Q: The target is a sigma-70 family RNA polymerase sigma factor from Cytophagales, or possibly one domain of it, and the binder is a nanobody.

Target: MPKQTPDIHEDESLIRAYQNSGDMQVVGVLFKKYMHLVYGVCLKYFKNKEESQDAVMQIFEKLTDKLQTQEVDNFKSWLYVLSKNHCLMQLRSVKYKNQQVTKDIDSTHVESDLLMHHNDEPLLEEDLQELEKCIEELQNEQKRCIELFYLENRSYKEVEEATNYDLKKVKSYIQNGKRNLKICMEKNSER

Starting nanobody: EVQLQESGGGLVQAGGSLRLSCAASGSTDSISSYGWYRQAPGKQREVVAVIVSGDRAYYVDSVKGRFTISRDNAKNTVYLQMNSLKPEDTAVYYCNVLVRRGKPINEWGKGTLVTVSS

Structure prediction before any mutation:
Amino acid sequence: MPKQTPDIHEDESLIRAYQNSGDMQVVGVLFKKYMHLVYGVCLKYFKNKEESQDAVMQIFEKLTDKLQTQEVDNFKSWLYVLSKNHCLMQLRSVKYKNQQVTKDIDSTHVESDLLMHHNDEPLLEEDLQELEKCIEELQNEQKRCIELFYLENRSYKEVEEATNYDLKKVKSYIQNGKRNLKICMEKNSER
Amino acid sequence: EVQLQESGGGLVQAGGSLRLSCAASGSTDSISSYGWYRQAPGKQREVVAVIVSGDRAYYVDSVKGRFTISRDNAKNTVYLQMNSLKPEDTAVYYCNVLVRRGKPINEWGKGTLVTVSS
Repeated sequence: MPKQTPDIHEDESLIRAYQNSGDMQVVGVLFKKYMHLVYGVCLKYFKNKEESQDAVMQIFEKLTDKLQTQEVDNFKSWLYVLSKNHCLMQLRSVKYKNQQVTKDIDSTHVESDLLMHHNDEPLLEEDLQELEKCIEELQNEQKRCIELFYLENRSYKEVEEATNYDLKKVKSYIQNGKRNLKICMEKNSER
Repeated sequence: EVQLQESGGGLVQAGGSLRLSCAASGSTDSISSYGWYRQAPGKQREVVAVIVSGDRAYYVDSVKGRFTISRDNAKNTVYLQMNSLKPEDTAVYYCNVLVRRGKPINEWGKGTLVTVSS
């Protein structure tokens, strides 16, 4: 059987399973595959870990609503646009301006509310904590390249310049780092 | 264009096993995904297992470790091996395929009843 593009078929299968059942675990599996992309987009715009974690949760909520009825040809690209648009809307709001001033003075209050809220939120927060743990468990070179490439949205050349690894090593570290991150996330979610 | 025929349902005691089969016929070259769903009386249809990539599969938590989805591409048949059955598994089980004809379209079997007695 000829090799197909696995990510497109897998995403399509999970989207259909979600649309056919409304099963939140299915859409959670799909989101977990790309959570590093979403978090990286949020960090690029907010430059704040707590605000980015909040935005990831809000984007997941929007995803579950929109995906119920929308035809999505390329889920990764669609999710990137959804995430980017969410972050831009937040930055333009009066709420973000007020929150930015508050964050400069005291950000502890916002973090406490997030950590102590509603039963459904602890499951998503656990997934975000697992992502952070899995990134920290990467070998140093892989971690650095993953952080620059995905979280700071740098090109291969920019990663090469920032790390002084040659381009071939940069690509290898990113590929292996991605693979190891995926394995770590899948292993931890089985429990 | 694609027709699905489920078989293998029936009555079984708790702790027992059943193997469901779903044979696909017609324009099977356009099938991109196979799955099993179930619906108990008065409940919403839920996903049981979906083949997501190659032989990798998604399972709902309540069946992990007990159920196994597999396929035989030569026969265009998907299977659901159900072990350690519980009364809560009692439902009509539906085969589903995703057919790519421009846009993706679901095709459903008529279902096969599985009853697990205590």

How does this design sit?

A: It lies against a mostly helical patch of the target. Numbering each chain sequentially, the binder's CDR1 hydrogen-bonds to target Ser13, CDR2 covers Glu10, Leu14, Val26 and Val29, and CDR3 meets Glu12, Arg16 and Asn20. Framework residues reach target Ala17, Asn20, Ser21, Asp23 and Gln25. All structures and binding effects here are model predictions, not experimental findings.

Q: Edits are to the binder, and each step is compared with the working design, the best so far. What does proline in place of Val52, in CDR2, do?

A: Predicted binding is about unchanged, so the edit is set aside. Valine touches target Glu10 and Leu14, while proline keeps only Glu10. That Leu14 contact seems dispensable.

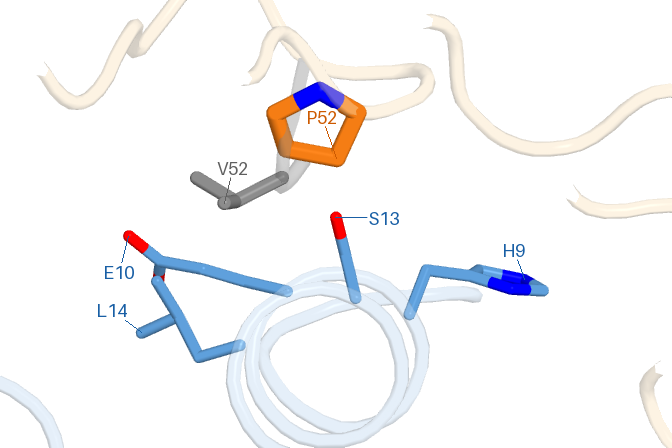
Proline in place of Val52 near target Glu10 and Leu14, with the old side chain gray, the new one orange and target residues blue. Here and below, any dashes link polar atoms that lie close in one sampled model; the text follows the consensus of the predictions, so the two can differ.

Q: And phenylalanine in place of Tyr58, also in CDR2?

A: It is predicted to bind better and joins the working design. The ring still rests on target Val26 and Val29 and now meets Gln25 too. Shedding the hydroxyl probably suits this largely nonpolar patch.

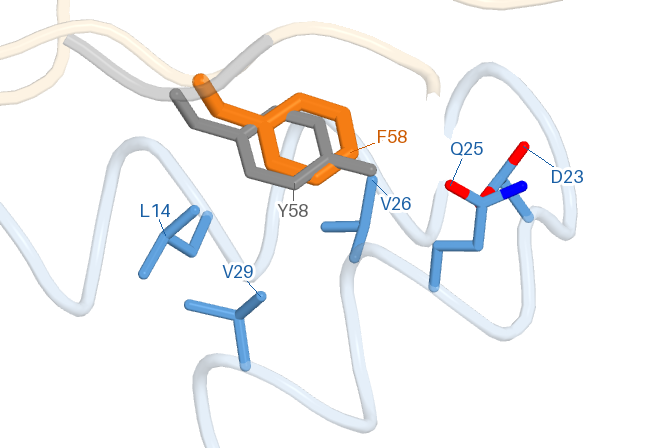
Phenylalanine in place of Tyr58, beside target Gln25, Val26 and Val29.

Q: What about leucine in place of Asn106, in CDR3?

A: It ranks far lower and is dropped. Asparagine hydrogen-bonds to target Asn20, which a leucine side chain cannot do. The variant has no reliable modelled placement, so the importance of that bond is an inference.

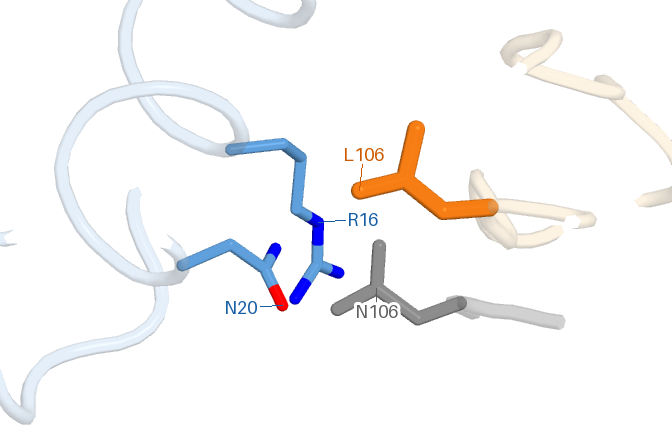
Leucine in place of Asn106, near target Arg16 and Asn20.

Q: How do histidine in place of Leu98 and glutamate in place of Arg100 fare together in CDR3?

A: The pair underperforms in silico and is not kept. Histidine retains leucine's contact with target Arg16 but loses Glu12. Arginine's salt bridge to Glu12 gives way to neighbouring negative charges. Repulsion is a plausible cause, though the edits cannot be separated.

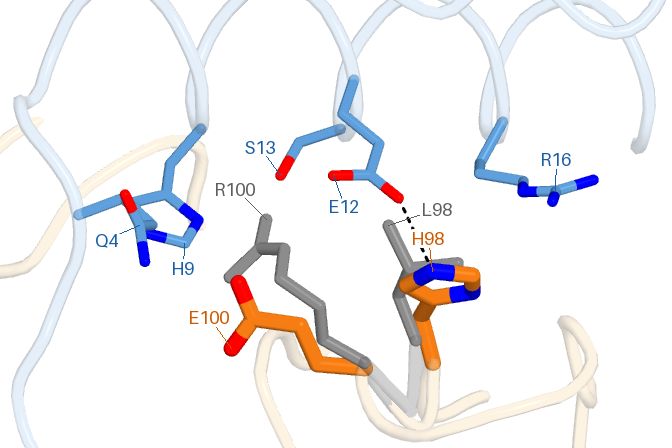
Histidine in place of Leu98 and glutamate in place of Arg100, near target Glu12 and Arg16.

Q: Suppose proline in place of Val52 returns, with leucine in place of Pro104 in CDR3?

A: This is predicted to bind more tightly, and both edits are carried forward. Pro52 touches target Glu10 and Ser13 but gives up Leu14. Leu104, like the proline it replaces, lies against Glu12 and Arg16 and makes a backbone hydrogen bond to Arg16. Pro52 alone was neutral earlier, which hints that leucine fits better along those side chains, but Leu104 is never tested alone.

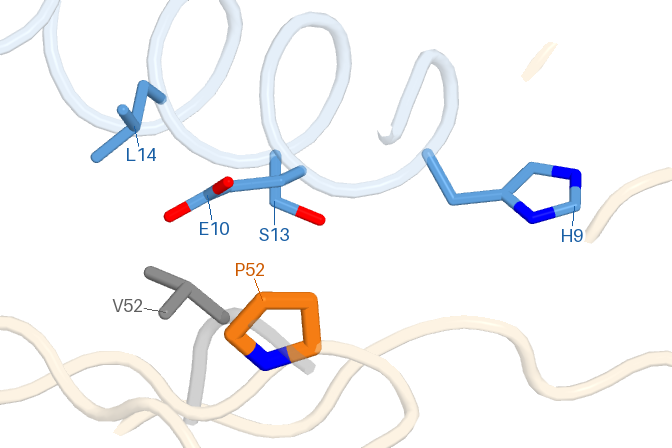
Proline in place of Val52, among target His9, Glu10, Ser13 and Leu14.

Q: What comes of isoleucine in place of Arg56 with leucine in place of Phe58, both in CDR2?

A: Together they are predicted to diminish binding sharply, and neither stays. Arg56 has a salt bridge to target Glu10, which isoleucine only grazes. Phe58 by now spans Leu14, Gln25, Val26 and Val29, whereas leucine reaches just Leu14. Either loss could matter.

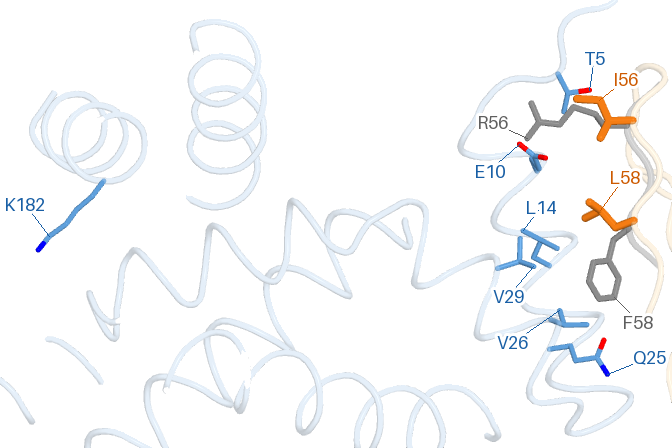
Isoleucine in place of Arg56 and leucine in place of Phe58, with target Glu10, Leu14, Gln25, Val26 and Val29.

Q: And tyrosine in place of Ser53, in CDR2, with lysine in place of Leu104?

A: The variant ranks lower and is discarded. Tyrosine leans on target His9, which serine hardly reaches. Lysine forms salt bridges to target Glu12 and Asp73 and a hydrogen bond to the Val72 backbone, but leaves Arg16. Binder Ser33 also loses its bond to Ser13. The new contacts apparently do not repay those losses.

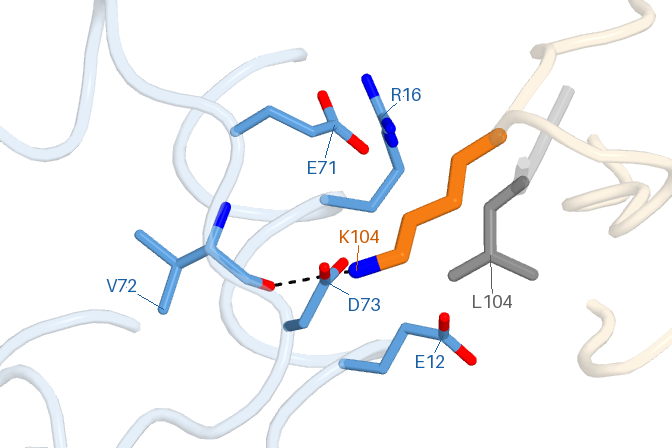
Lysine in place of Leu104, with target Glu12, Arg16, Val72 and Asp73.

Q: What about glutamate in place of Leu104?

A: It is predicted to bind much more weakly, so leucine stays. Glutamate gains a salt bridge to target Arg16 but sits near the like-charged Glu12, and leucine's packing and backbone bond disappear. With opposite charges side by side, attracting one can mean repelling the other.

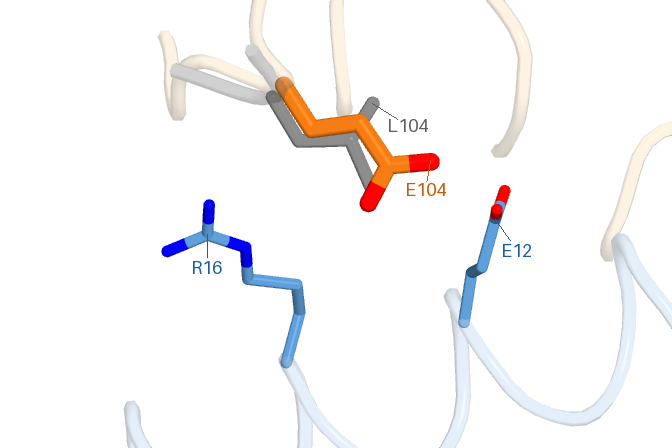
Glutamate in place of Leu104, beside target Glu12 and Arg16.

Q: How does aspartate in place of Pro52 do with glycine in place of Asn106?

A: The combination underperforms badly in silico and is rejected. No dependable pose emerges. Aspartate would bring negative charge to where proline meets target Glu10, and glycine has no side chain to bond to Asn20, but either explanation is conjecture.

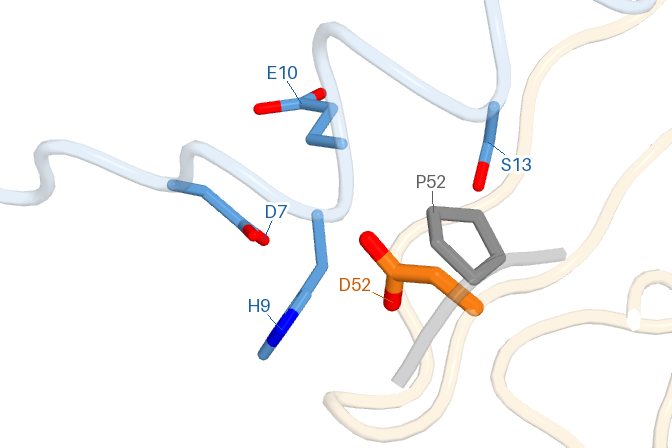
Aspartate in place of Pro52, overlaid on the earlier design's pose near target Glu10 and Ser13.

Q: And serine in place of Leu98?

A: It is predicted to bind worse, so Leu98 remains. Leucine sits against target Ser13 and Arg16, while serine only brushes Arg16. Binder Ser33 loses its bond to Ser13 and Leu104 its packing on Arg16, suggesting that Leu98's bulk supports its neighbours.

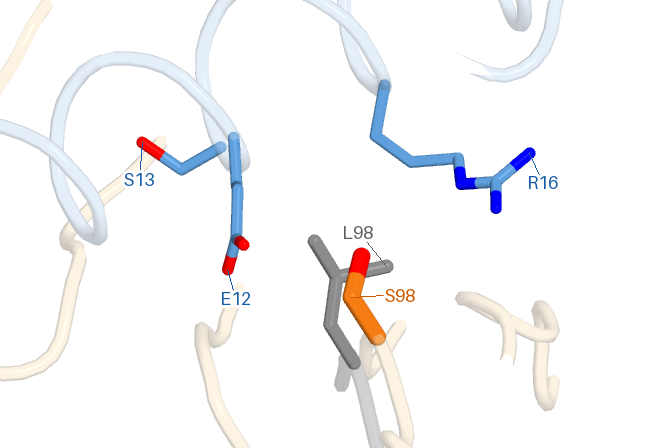
Serine in place of Leu98, near target Ser13 and Arg16.

Q: What happens with tyrosine in place of Val50, in CDR2, and asparagine in place of Arg100?

A: They rank far lower and are left out. Valine lightly touches target Ala17, and arginine pairs with Glu12. A large ring may crowd the interface, and asparagine cannot form a salt bridge, but the variant's position is too uncertain to confirm either cause.

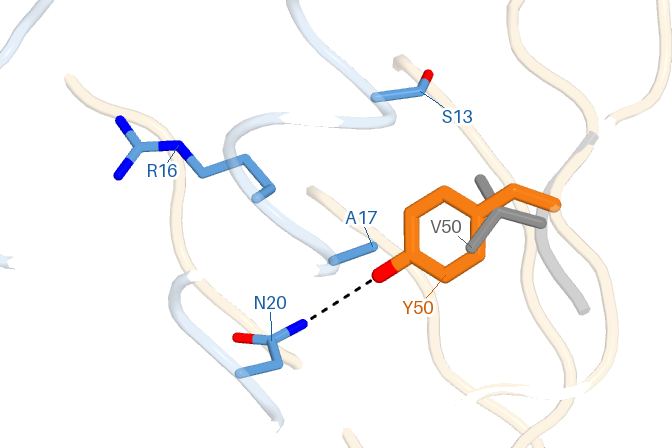
Tyrosine in place of Val50, with target Ser13, Arg16, Ala17 and Asn20.

Q: What does tryptophan in place of Phe58 do?

A: It is predicted to diminish binding, and phenylalanine is retained. Both rings cover target Leu14, Gln25, Val26 and Val29, so the contacts do not explain the difference.

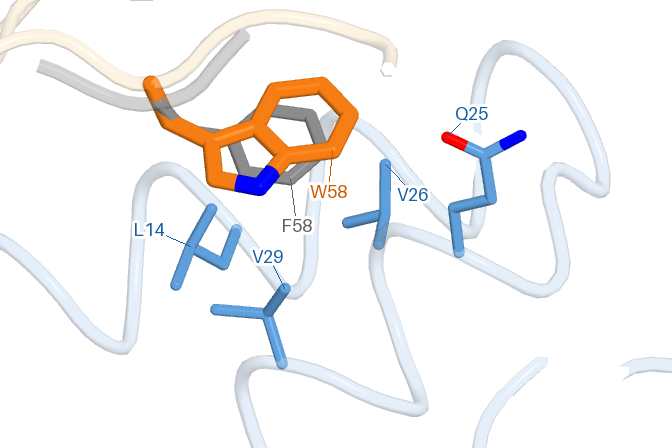
Tryptophan in place of Phe58, against target Leu14, Gln25, Val26 and Val29.

Q: And asparagine in place of Leu104?

A: That is predicted to bind far worse and is not adopted. Asparagine keeps the backbone bond to target Arg16 and adds a hydrogen bond to Glu12, yet loses leucine's packing on both. Nonpolar contact with the carbon stems of these charged residues appears to be worth more than the extra bond.

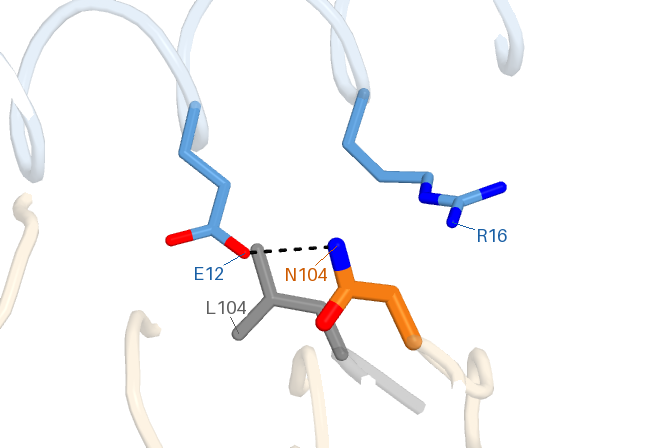
Asparagine in place of Leu104, next to target Glu12 and Arg16.

Q: What about histidine in place of Ser32, in CDR1?

A: It outperforms the working design in silico and is carried forward. Serine has no lasting contact with the target. Histidine hydrogen-bonds to target His9 and Glu12, bonds to His9 through its own backbone as well, and nestles against His9 and Ser13. Binder Pro52 also gains a backbone bond to His9. A ring that both donates and accepts hydrogen bonds seems well matched to this polar spot.

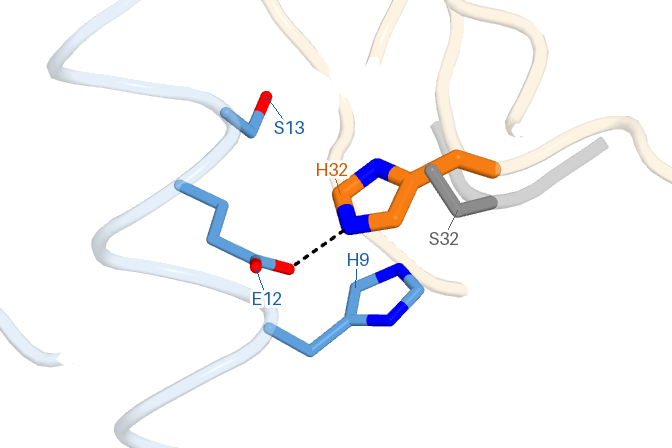
Histidine in place of Ser32, with target His9, Glu12 and Ser13.

Q: And next door, glycine in place of Ser33?

A: The design is predicted to bind more weakly, so serine stays. Its hydrogen bond to target Ser13 vanishes. Binder His32 picks up a bond to Ser13 but loses Glu12, and Pro52 loses its bond to His9. Ser33 may therefore help hold the surrounding network in position.

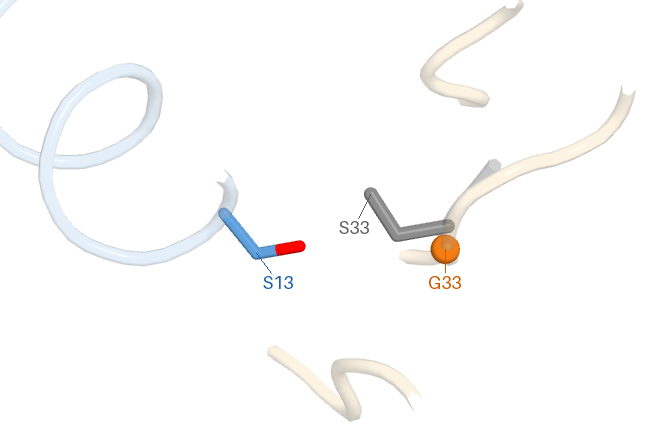
Glycine in place of Ser33, opposite target Ser13.

Q: How does arginine in place of Phe58 fare with isoleucine in place of Leu98?

A: This ranks much lower, and both edits are dropped. No convincing arrangement of the complex is found. Arginine would put a charge on the patch around target Leu14, Val26 and Val29, and isoleucine's different branching might disturb the contact with Arg16. Their shares are unknown.

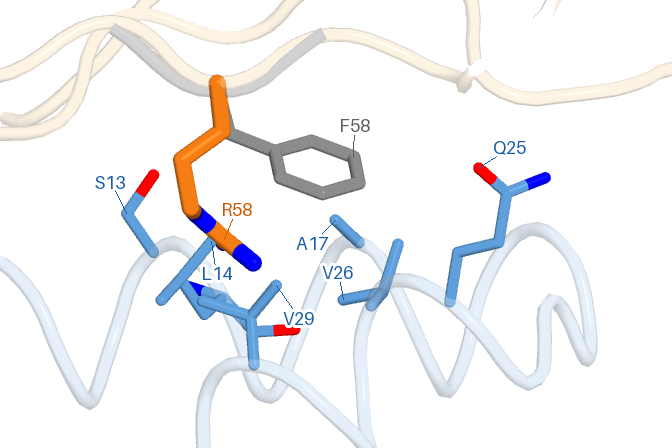
Arginine in place of Phe58, overlaid on the earlier design's pose near target Leu14, Gln25, Val26 and Val29.

Q: What of tyrosine in place of His32 with asparagine in place of Arg100?

A: Predicted binding is greatly diminished, so neither is kept. Tyrosine still touches target His9 but lacks histidine's hydrogen bonds, and asparagine loses arginine's salt bridge. Both positions let go of target Glu12, which may explain the size of the drop.

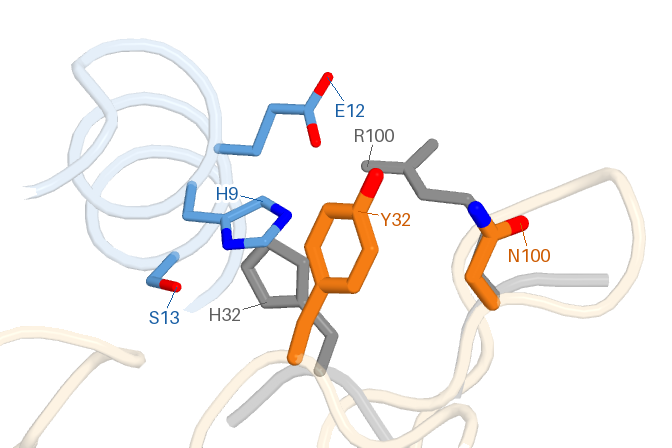
Tyrosine in place of His32 and asparagine in place of Arg100, near target His9, Glu12 and Ser13.

Q: And serine in place of Val50?

A: It underperforms by a wide margin in silico, and valine stays. Valine only skims target Ser13 and Ala17. With serine, the binder adopts a different pose, and the new side chain bonds to the backbone of target Gly22. Valine may help shape the binding face, though its faint contacts do not account for so large an effect.

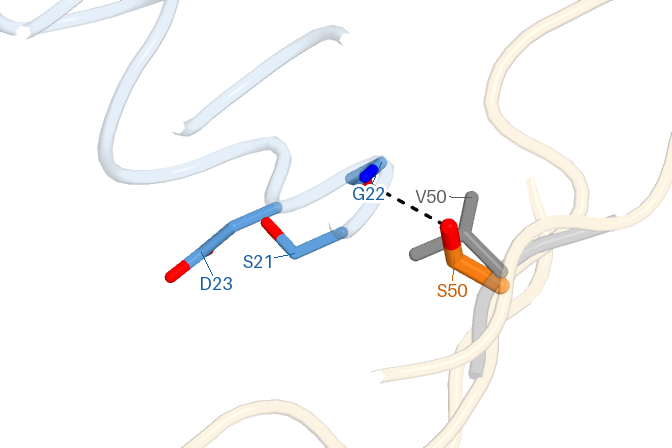
Serine in place of Val50, with the two binders superimposed near target Ser21, Gly22 and Asp23.

Q: Which design comes out best overall?

A: The one with histidine in place of Ser32, proline in place of Val52, phenylalanine in place of Tyr58 and leucine in place of Pro104. It ranks far higher than the start, and its interface is predicted with confidence.

Sequence: EVQLQESGGGLVQAGGSLRLSCAASGSTDSIHSYGWYRQAPGKQREVVAVIPSGDRAFYVDSVKGRFTISRDNAKNTVYLQMNSLKPEDTAVYYCNVLVRRGKLINEWGKGTLVTVSS

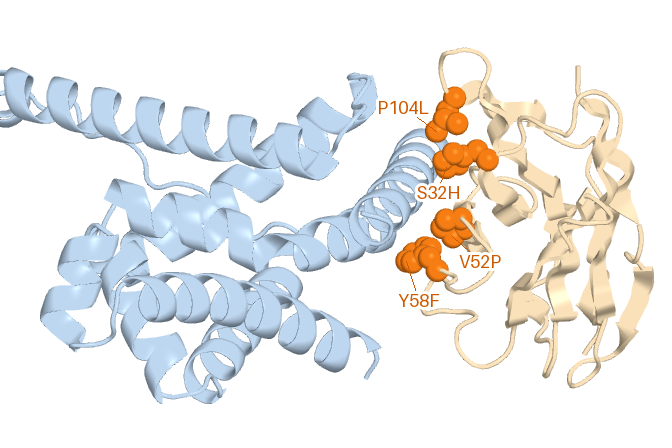
The whole final complex, with the target pale blue, the binder pale orange and side chains that differ from the start as orange spheres.

Q: What does this target want from a binder?

A: The predictions favor nonpolar packing surrounded by well-placed polar groups. At binder position 58, phenylalanine suits target Leu14, Gln25, Val26 and Val29 better than tyrosine or tryptophan. Leucines at 98 and 104 suit the stem of Arg16, with Leu104 also covering Glu12. His32 and Ser33 supply hydrogen bonds to target His9, Glu12 and Ser13, with Pro52 alongside.

The favored design also keeps Asn106 and framework Tyr37 bonded to target Asn20, and Val50 despite its slight contact. Its Arg56, Arg100 and Lys103 pair with target Glu10, Glu12 and Glu71, although no step isolates those salt bridges.

The predictions argue against acidic side chains facing Glu12, polar replacements at 50, 98 or 104, and removing the hydrogen-bonding side chains at 33 or 106. Here, a new salt bridge or hydrogen bond is not predicted to pay off when it costs established packing.